# Antibody variants against a Bacteroidales HEAT repeat protein

The target is a HEAT repeat-containing protein from Bacteroidales: MAITSERLRQTFSEGGSQEIYKEVKAAGDFLGFARRYVFDVDYRVARSALWGLTKAMNEELSELQVILNELIDQAMQTENSSVRRLTLNIIERLKMDEDNLRTDFLDFCFEHMVSIEEFPGTQTLCMKLAYRMCTFYPELMDELKRTLEAMEIDYYKPAVKCLRKRILSGQYR

The starting antibody Fv has a heavy chain (HC) and a light chain (LC), each numbered sequentially: VH: QVQLVQSGAEVKKPGASVKVSCKAFGYTLALFDMHWVRQAPGQGLEWVGWINHHNGSTNYAQKFQGRVTMTRDTSISTAYMELSRLRSDDTAVYYCARASWIDKALDIWGQGTMVTVSS VL: DIQMTQSPSSVSASVGDRVTIACRASESVSNRLNWYQQRPGKAPQLLIYAASTLHSGVPSRFSGSGSGTDFTLTINSLQPEDFATYYCQQSYSAPFTFGGGTKLEIK

This is the structural model for those sequences.
């Protein structure tokens, strides 16, 4: 039952992802697991590793803080929609620091949150991440609100519209 | 309160260079793209180029390629446009303008800098 | 380069009139179309972004419409302070070109 690239490549289910998480937890080394498999060039390996990590508690994921920039790079560069969404899910559960603000990632989030060709799950994750980064500067928060106001809401799914509304009304924290 | 304040008018001879400064007040220069737009006397607006907020990369209109350089010094909240090998048809008011993020609308403009090129 | 064509190049109108200015792009710019007002001797000011969204502080008598290649700026109930030149600009792809301008003269 050792975790290998081949096992990760063959993992296609929620149950399989739960088993991956349990084994990483038992080994007690979330960072080592992430460094080994999350950035694999084979998207099936990366996807399964990320999917397993989404099961972790926030305090367990905090070990990944040191690779935040690598996770951000992957989210922007990957051609795989599942790897992108799962990577963004992990990033959203990590801390972002004003001193290390990635404005290229903020650009990415702005673009993908409004793109009607993007998946709703990715749109909402990008909107949440953009909001968090914009809290550091009032002028960026103003830009976010202007961008949200300019969205033609009839093009978006309910989850996207709901999050947009909460941000514009000040009910999202 | 948010504003862009440009350097004063310049008179130059053909073949010289000019460097226009644009100082930002009330916002963080490094977070927004800066565009440069010019307007010859009695004429319309002409886009010259921009400098990207993220990495300082630049994009120039083809007619200015090789003659224009856009830079910034974020420590003093100032952007610059330098235009070399000046010709009489470079006589214009040069504006800096801040771009909004996703729609790239020019929402804050400097007051303009008149550059006159004459023998 | 995307060419932006404005019409008319000038128009004379009276206070209270409705004025319409057209802007055409040589290829689709989606909704990435901005409108600017320039009063004599002043820097341009943003009026409308994303084709139809009014910039903060712009009077509701201004409106924008269109998408793709054909766009319109409308001024309802023209006021004396609307004497100016109006420019459209695409912000879809660099170079971010402007229309030739429409000079609005108030009778």
């Amino acid at each position: 039952m050792a975790i290998t690239s081949e096992r990760l490549r063959q993992t296609f289910s929620e149950g399989g992802s739960q088993e991956i998480y349990k084994e990483v937890k038992a080994a007690g080394d979330f960072l080592g697991f992430a460094r080994r498999y999350v950035f694999d060039v084979d998207y099936r390996v990366a996807r399964s590793a990320l999917w397993g990590l989404t099961k972790a508690m926030n305090e367990e994921l905090s070990e990944l803080q040191v690779i935040l920039n690598e996770l951000i790079d992957q989210a922007m560069q990957t051609e795989n929609s599942s790897v992108r969404r799962l990577t963004l899910n992990i990033i959203e559960r990590l801390k972002m620091d004003e001193d290390n603000l990635r404005t290229d990632f903020l650009d990415f989030c702005f673009e993908h949150m409004v793109s009607i060709e993007e998946f709703p799950g990715t749109q909402t994750l990008c909107m949440k991440l953009a909001y968090r980064m914009c809290t550091f500067y009032p002028e960026l928060m103003d830009e976010l609100k202007r961008t949200l106001e300019a969205m033609e809401i009839d093009y978006y799914k309910p989850a996207v519209k709901c999050l947009r509304k909460r941000i514009l009304s000040g009910q999202y924290r | 309160q948010v504003q862009l304040v440009q350097s004063g008018a310049e008179v130059k001879k053909p073949g010289a260079s000019v460097k226009v400064s644009c100082k930002a007040f009330g916002y963080t220069l490094a977070l927004f793209d800066m565009h440069w737009v010019r307007q010859a006397p009695g004429q319309g607006l002409e886009w010259v180029g921009w400098i990207n907020h993220h990495n300082g990369s630049t994009n120039y209109a083809q007619k200015f390629q090789g003659r224009v350089t856009m830079t910034r010094d974020t420590s003093i909240s100032t952007a610059y446009m330098e235009l070399s090998r000046l010709r009489s048809d470079d006589t214009a008011v040069y504006y800096c303008a801040r771009a909004s993020w996703i729609d790239k609308a020019l929402d804050i403009w400097g007051q303009g800098t008149m550059v006159t090129v004459s023998s | 380069d995307i060419q932006m064509t404005q019409s008319p190049s000038s128009v004379s109108a009276s206070v209270g009139d409705r004025v319409t200015i057209a802007c055409r792009a040589s290829e689709s710019v989606s909704n990435r179309l901005n409108w600017y007002q320039q009063r004599p001797g002043k820097a341009p000011q943003l009026l409308i972004y994303a084709a139809s969204t009014l910039h903060s502080g712009v009077p509701s008598r201004f409106s924008g419409s269109g998408s793709g290649t054909d766009f319109t700026l409308t001024i309802n109930s023209l006021q004396p302070e609307d004497f100016a030149t109006y420019y459209c600009q695409q912000s879809y792809s660099a170079p971010f070109t402007f229309g030739g301008g429409t000079k609005l003269e108030i009778k």

All structures and binding effects described here are computed predictions, not measurements.

## 1. HC L31->D

With HC L31->D, computed binding goes down. The CDR-H1 leucine rests against target Y137 and L140, while the aspartate variant cannot be placed reliably. A likely reason is that aspartate gives up hydrophobic contact and brings negative charge near target E139.

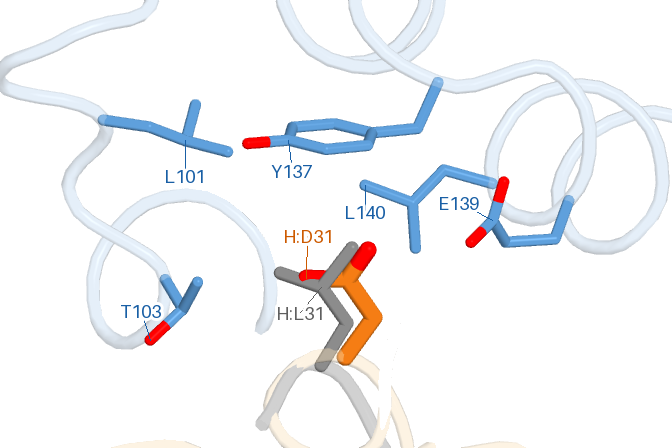
HC L31->D laid onto the baseline pose near target Y137, E139 and L140, with the old side chain gray, the new one orange and target residues blue. Here and below, any dashes link polar atoms that lie close in one sampled model; some don't hold up in repeat predictions, and the text doesn't count them.

## 2. HC H54->N and LC H55->E

Together, HC H54->N and LC H55->E improve the modelled interface and give a new baseline. In CDR-H2, histidine only leans on target D104, whereas asparagine hydrogen-bonds to target T103, D107 and the D104 backbone. In CDR-L2, glutamate turns a glancing contact with target R146 into a salt bridge. Either substitution could account for the gain.

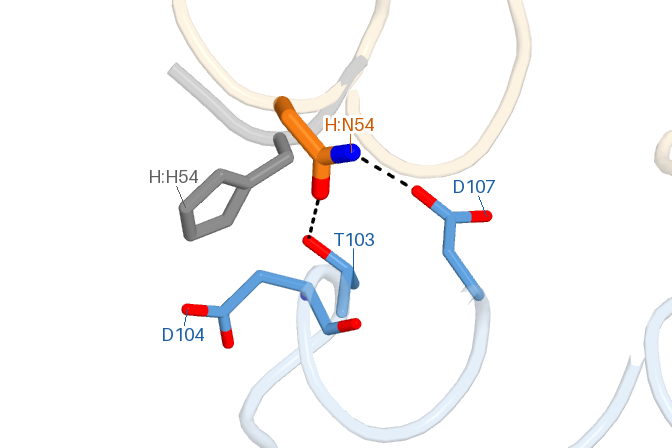
HC H54->N beside target T103, D104 and D107.

## 3. LC Y49->N

LC Y49->N comes out far behind in the prediction. This framework tyrosine lies against target R146 and hydrogen-bonds to its backbone. Asparagine is probably too short to do both, and the variant has no dependable pose.

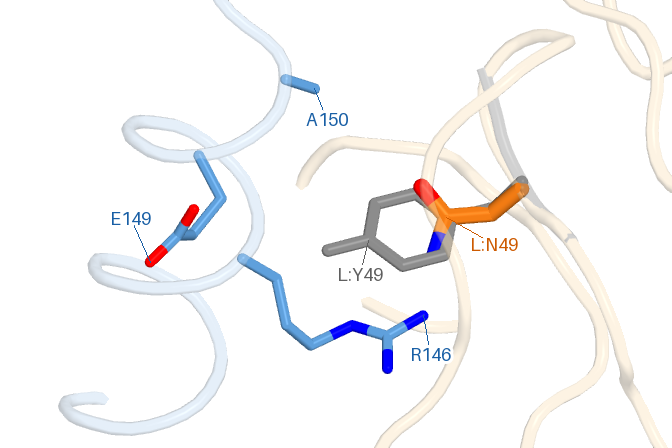
LC Y49->N laid onto the baseline pose near target R146, E149 and A150.

## 4. HC L31->W and HC N54->Y

Combining HC L31->W with HC N54->Y is expected to hurt badly. Large rings replace the leucine touching target Y137 and L140 and the asparagine bonded to target T103, D104 and D107. No convincing complex emerges, perhaps because of crowding or lost hydrogen bonds, and neither substitution can be singled out.

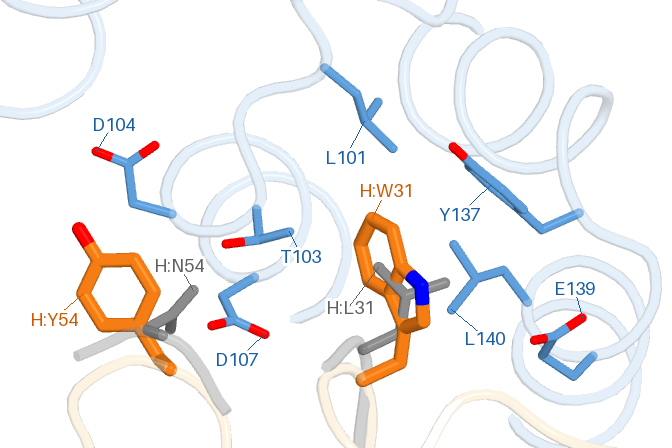
HC L31->W and HC N54->Y with target T103, D104, D107, Y137 and L140.

## 5. HC Y27->H and HC N54->T

The modelled interface deteriorates with HC Y27->H and HC N54->T. The CDR-H1 tyrosine contacts target E139, but histidine meets target Y137 instead, and neighboring HC T28 loses both hydrogen bonds to E139. At HC 54, threonine still touches target D104 and bonds to D107, but lacks asparagine's other hydrogen bonds. Both sets of losses may contribute.

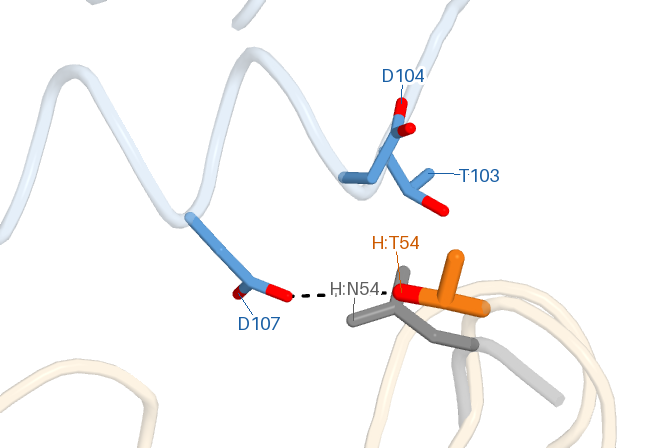
HC N54->T beside target T103, D104 and D107.

## 6. HC F32->K and LC Y49->D

HC F32->K plus LC Y49->D sends computed binding sharply down. The CDR-H1 phenylalanine covers target E139, L140 and E143, and the tyrosine supports target R146. The new charges look complementary on paper, yet the variant finds no reliable pose, suggesting that charge matching does not replace ring packing here.

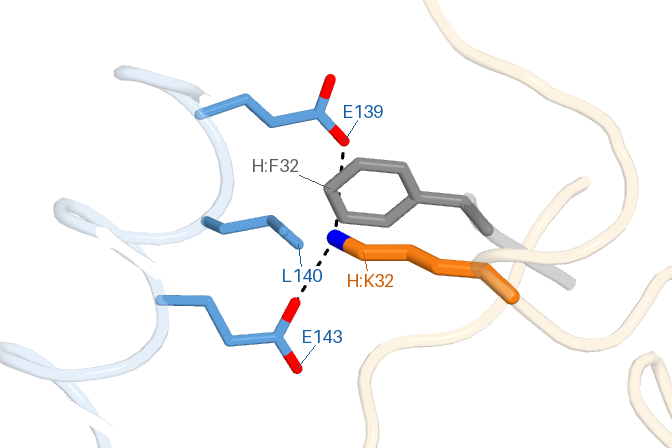
HC F32->K near target E139, L140 and E143.

## 7. HC F32->D

On its own, HC F32->D makes the modelled interface deteriorate severely. The pose is uncertain, but aspartate would remove the ring from target L140 and put an acid near target E139 and E143. Lost packing and repulsion are both plausible causes.

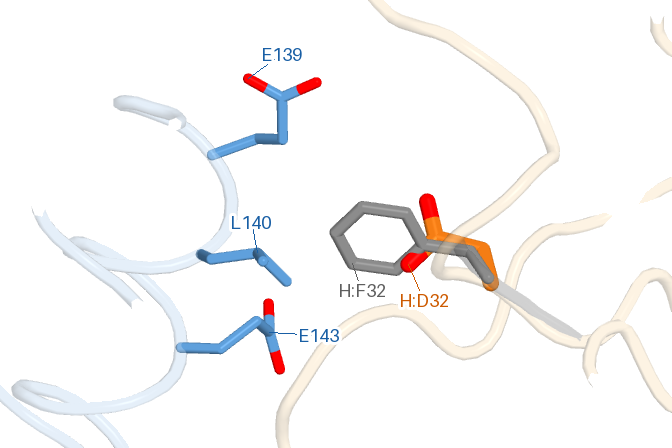
HC F32->D laid onto the baseline pose near target E139, L140 and E143.

## 8. HC D103->Y

HC D103->Y is expected to help, and it joins the baseline. The CDR-H3 aspartate has no consistent partner, while tyrosine reaches target T147 and A150. Covering these small side chains with a ring, and shedding an acid near an acidic surface, may explain the gain. Elsewhere, HC L31 picks up target E139, and LC R32 forms a salt bridge with target E111.

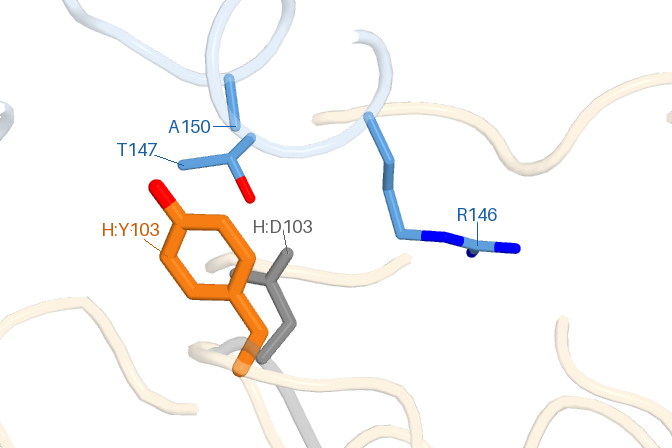
HC D103->Y beside target R146, T147 and A150.

## 9. HC D107->T

Computed binding goes up with HC D107->T, which is carried forward. This CDR-H3 aspartate forms a salt bridge with target R146 but also sits near the negatively charged target E143. Threonine only grazes R146, while HC R98 now pairs with E143 and LC T53 meets target E149.

Relieving the repulsion and gaining these contacts apparently outweigh the lost bridge. The variant also gives up the contact between HC I102 and target T147, and the bridge from LC R32 to target E111.

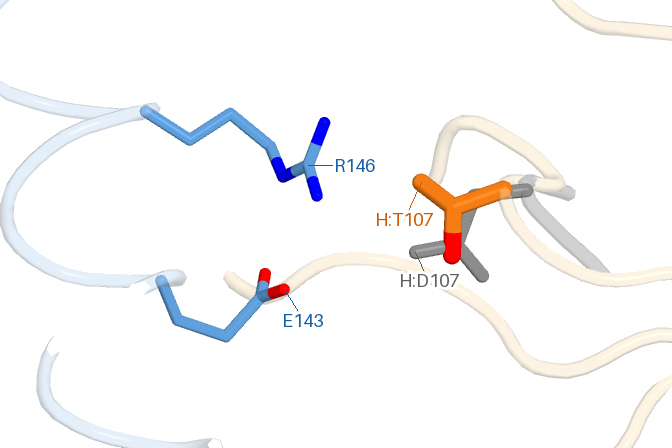
HC D107->T near target E143 and R146.

## 10. HC T107->W

The HC T107->W variant falls far behind in the prediction. Tryptophan makes fuller contact with target R146 than threonine does, while LC T53 loses target E149. These modest changes do not explain so large a drop, though the bulk may strain the loop.

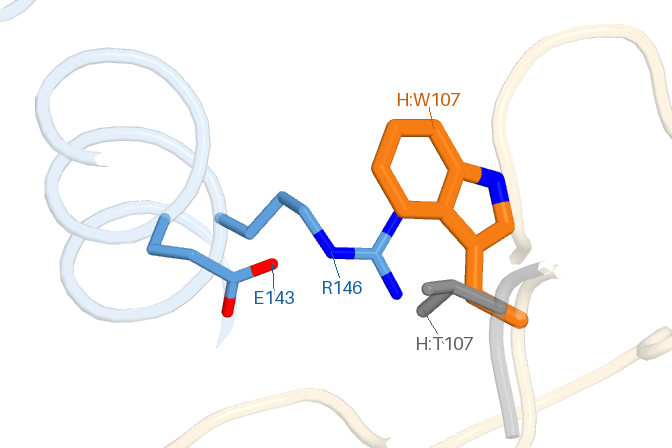
HC T107->W near target E143 and R146.

## 11. HC W101->P

HC W101->P leaves computed binding about level, so tryptophan stays. From CDR-H3, its rings touch target L106, D107, F110, L140 and E143, and its backbone hydrogen-bonds to E143. Proline keeps only the packing against F110 and E143. The contacts do not reveal why this loss is tolerated.

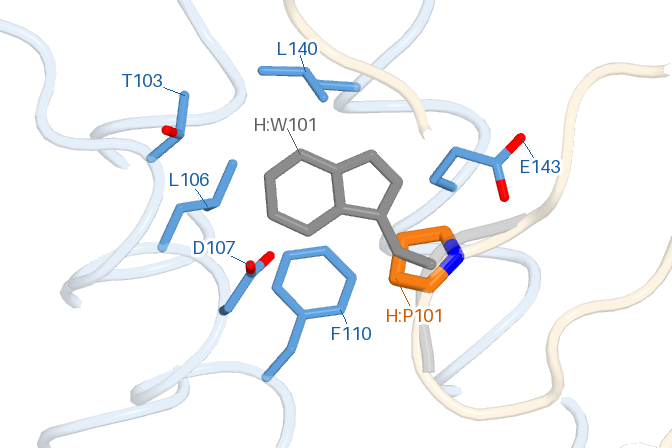
HC W101->P among target L106, D107, F110, L140 and E143.

## 12. HC Y103->I and LC T53->Y

Pairing HC Y103->I with LC T53->Y is expected to hurt. Isoleucine keeps target A150 but trades T147 for R146. In CDR-L2, threonine touches target E149 and A150, whereas tyrosine contacts only E149, adding a hydrogen bond to its backbone.

Elsewhere, HC I102 regains target T147, LC S30 bonds to target E152, and LC N31 bonds to the target A150 backbone. However, HC Y27 and T28 both release target E139, which may cost more than the new contacts supply.

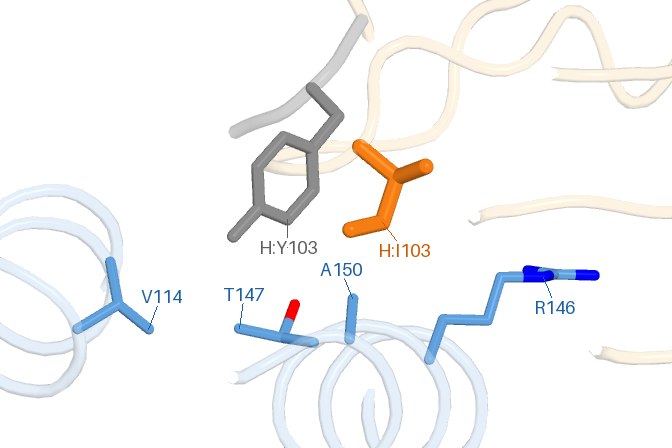
HC Y103->I near target V114, R146, T147 and A150.

## 13. HC N52->K and HC I102->L

The variant with HC N52->K and HC I102->L comes out ahead in the prediction and becomes the baseline. In CDR-H3, leucine keeps isoleucine's contacts with target F110 and E111 and adds the hydrophobic V114. At HC 52 in CDR-H2, neither side chain holds a steady contact, although lysine's charge may suit the acidic target from a distance. Their contributions cannot be separated, and the gain comes despite HC N54 losing its bonds to target T103 and the D104 backbone.

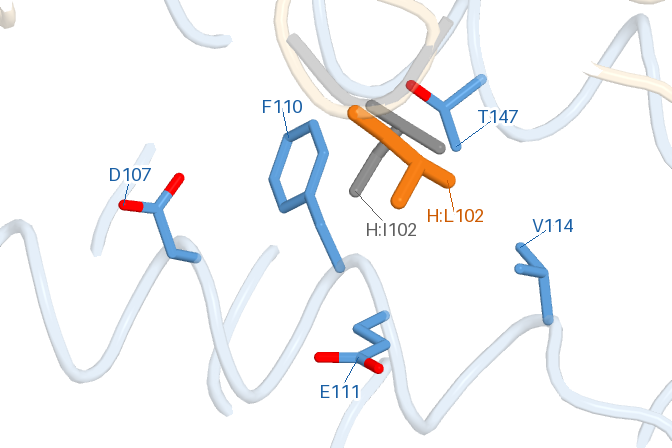
HC I102->L beside target F110, E111 and V114.

## 14. HC T28->I

HC T28->I makes little difference to computed binding and is not kept. The CDR-H1 threonine bonds to target E139 through both side chain and backbone. Isoleucine retains the backbone bond and settles against target Y137, seemingly an even trade.

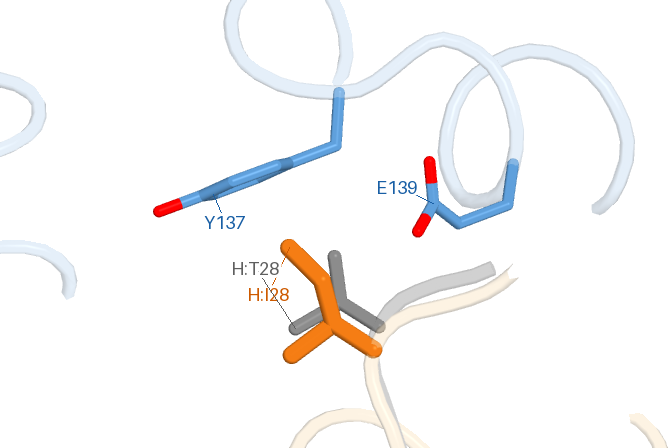
HC T28->I beside target Y137 and E139.

## 15. HC T28->I and LC N31->R

With HC T28->I and LC N31->R together, the prediction is essentially unchanged and the baseline stands. Isoleucine again exchanges a bond to target E139 for contact with Y137. In CDR-L1, arginine replaces an unengaged asparagine, forming a salt bridge with target E152 and bonding to the A150 backbone. HC L102 also reaches target T147. The extra contacts bring no clear benefit, possibly because water competes for the polar ones.

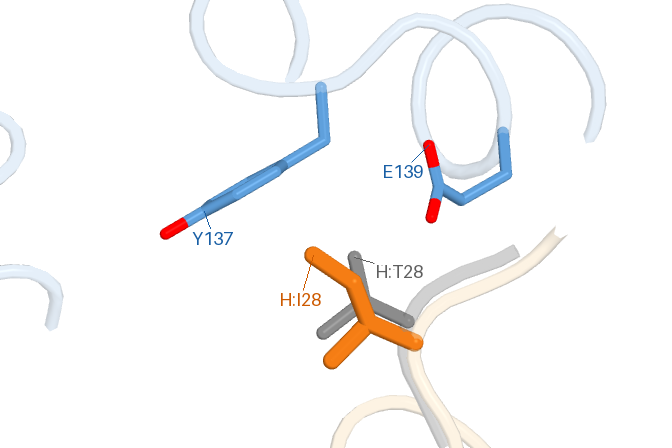
HC T28->I in the paired variant, beside target Y137 and E139.

## What the predictions favor

Variant 13 is the best overall, with predicted binding far ahead of the start. It carries HC N52->K, H54->N, I102->L, D103->Y and D107->T, plus LC H55->E.

Its sequence is: VH: QVQLVQSGAEVKKPGASVKVSCKAFGYTLALFDMHWVRQAPGQGLEWVGWIKHNNGSTNYAQKFQGRVTMTRDTSISTAYMELSRLRSDDTAVYYCARASWLYKALTIWGQGTMVTVSS VL: DIQMTQSPSSVSASVGDRVTIACRASESVSNRLNWYQQRPGKAPQLLIYAASTLESGVPSRFSGSGSGTDFTLTINSLQPEDFATYYCQQSYSAPFTFGGGTKLEIK

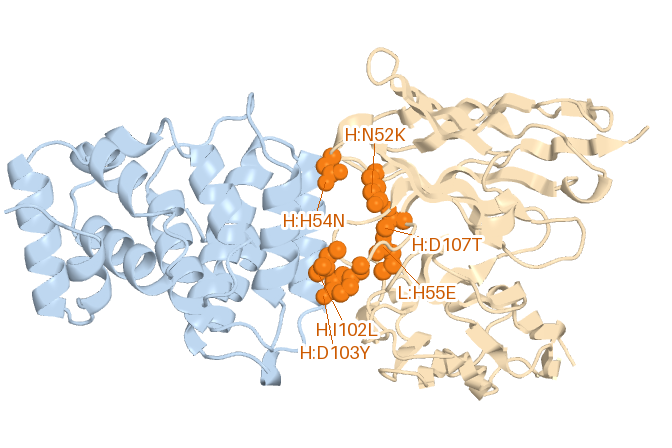
The final complex, with the target pale blue, the binder pale orange and side chains that differ from the start as orange spheres.

The predictions favor hydrophobic and aromatic packing across this acidic, mostly helical surface. HC L31 and F32 cover the target from Y137 to E143, while HC Y27 and T28 hold target E139. An aliphatic side chain at HC 102 meets target F110 and V114, and tyrosine at HC 103 covers target T147 and A150. HC W101 makes broad contact, although proline fares similarly.

Target R146 is best served by tyrosine at LC 49, with glutamate at LC 55 as its charged partner. A small, neutral residue at HC 107 appears to let HC R98 pair with target E143. Near target T103 and D107, polar side chains are favored: HC H53 supplies a hydrogen bond, and asparagine is retained at HC 54, though its benefit is never isolated.

The predictions argue against acids at HC 31, 32, 103 and 107, short polar replacements for LC Y49, tryptophan at HC 107, and combinations that loosen CDR-H1's hold on target E139.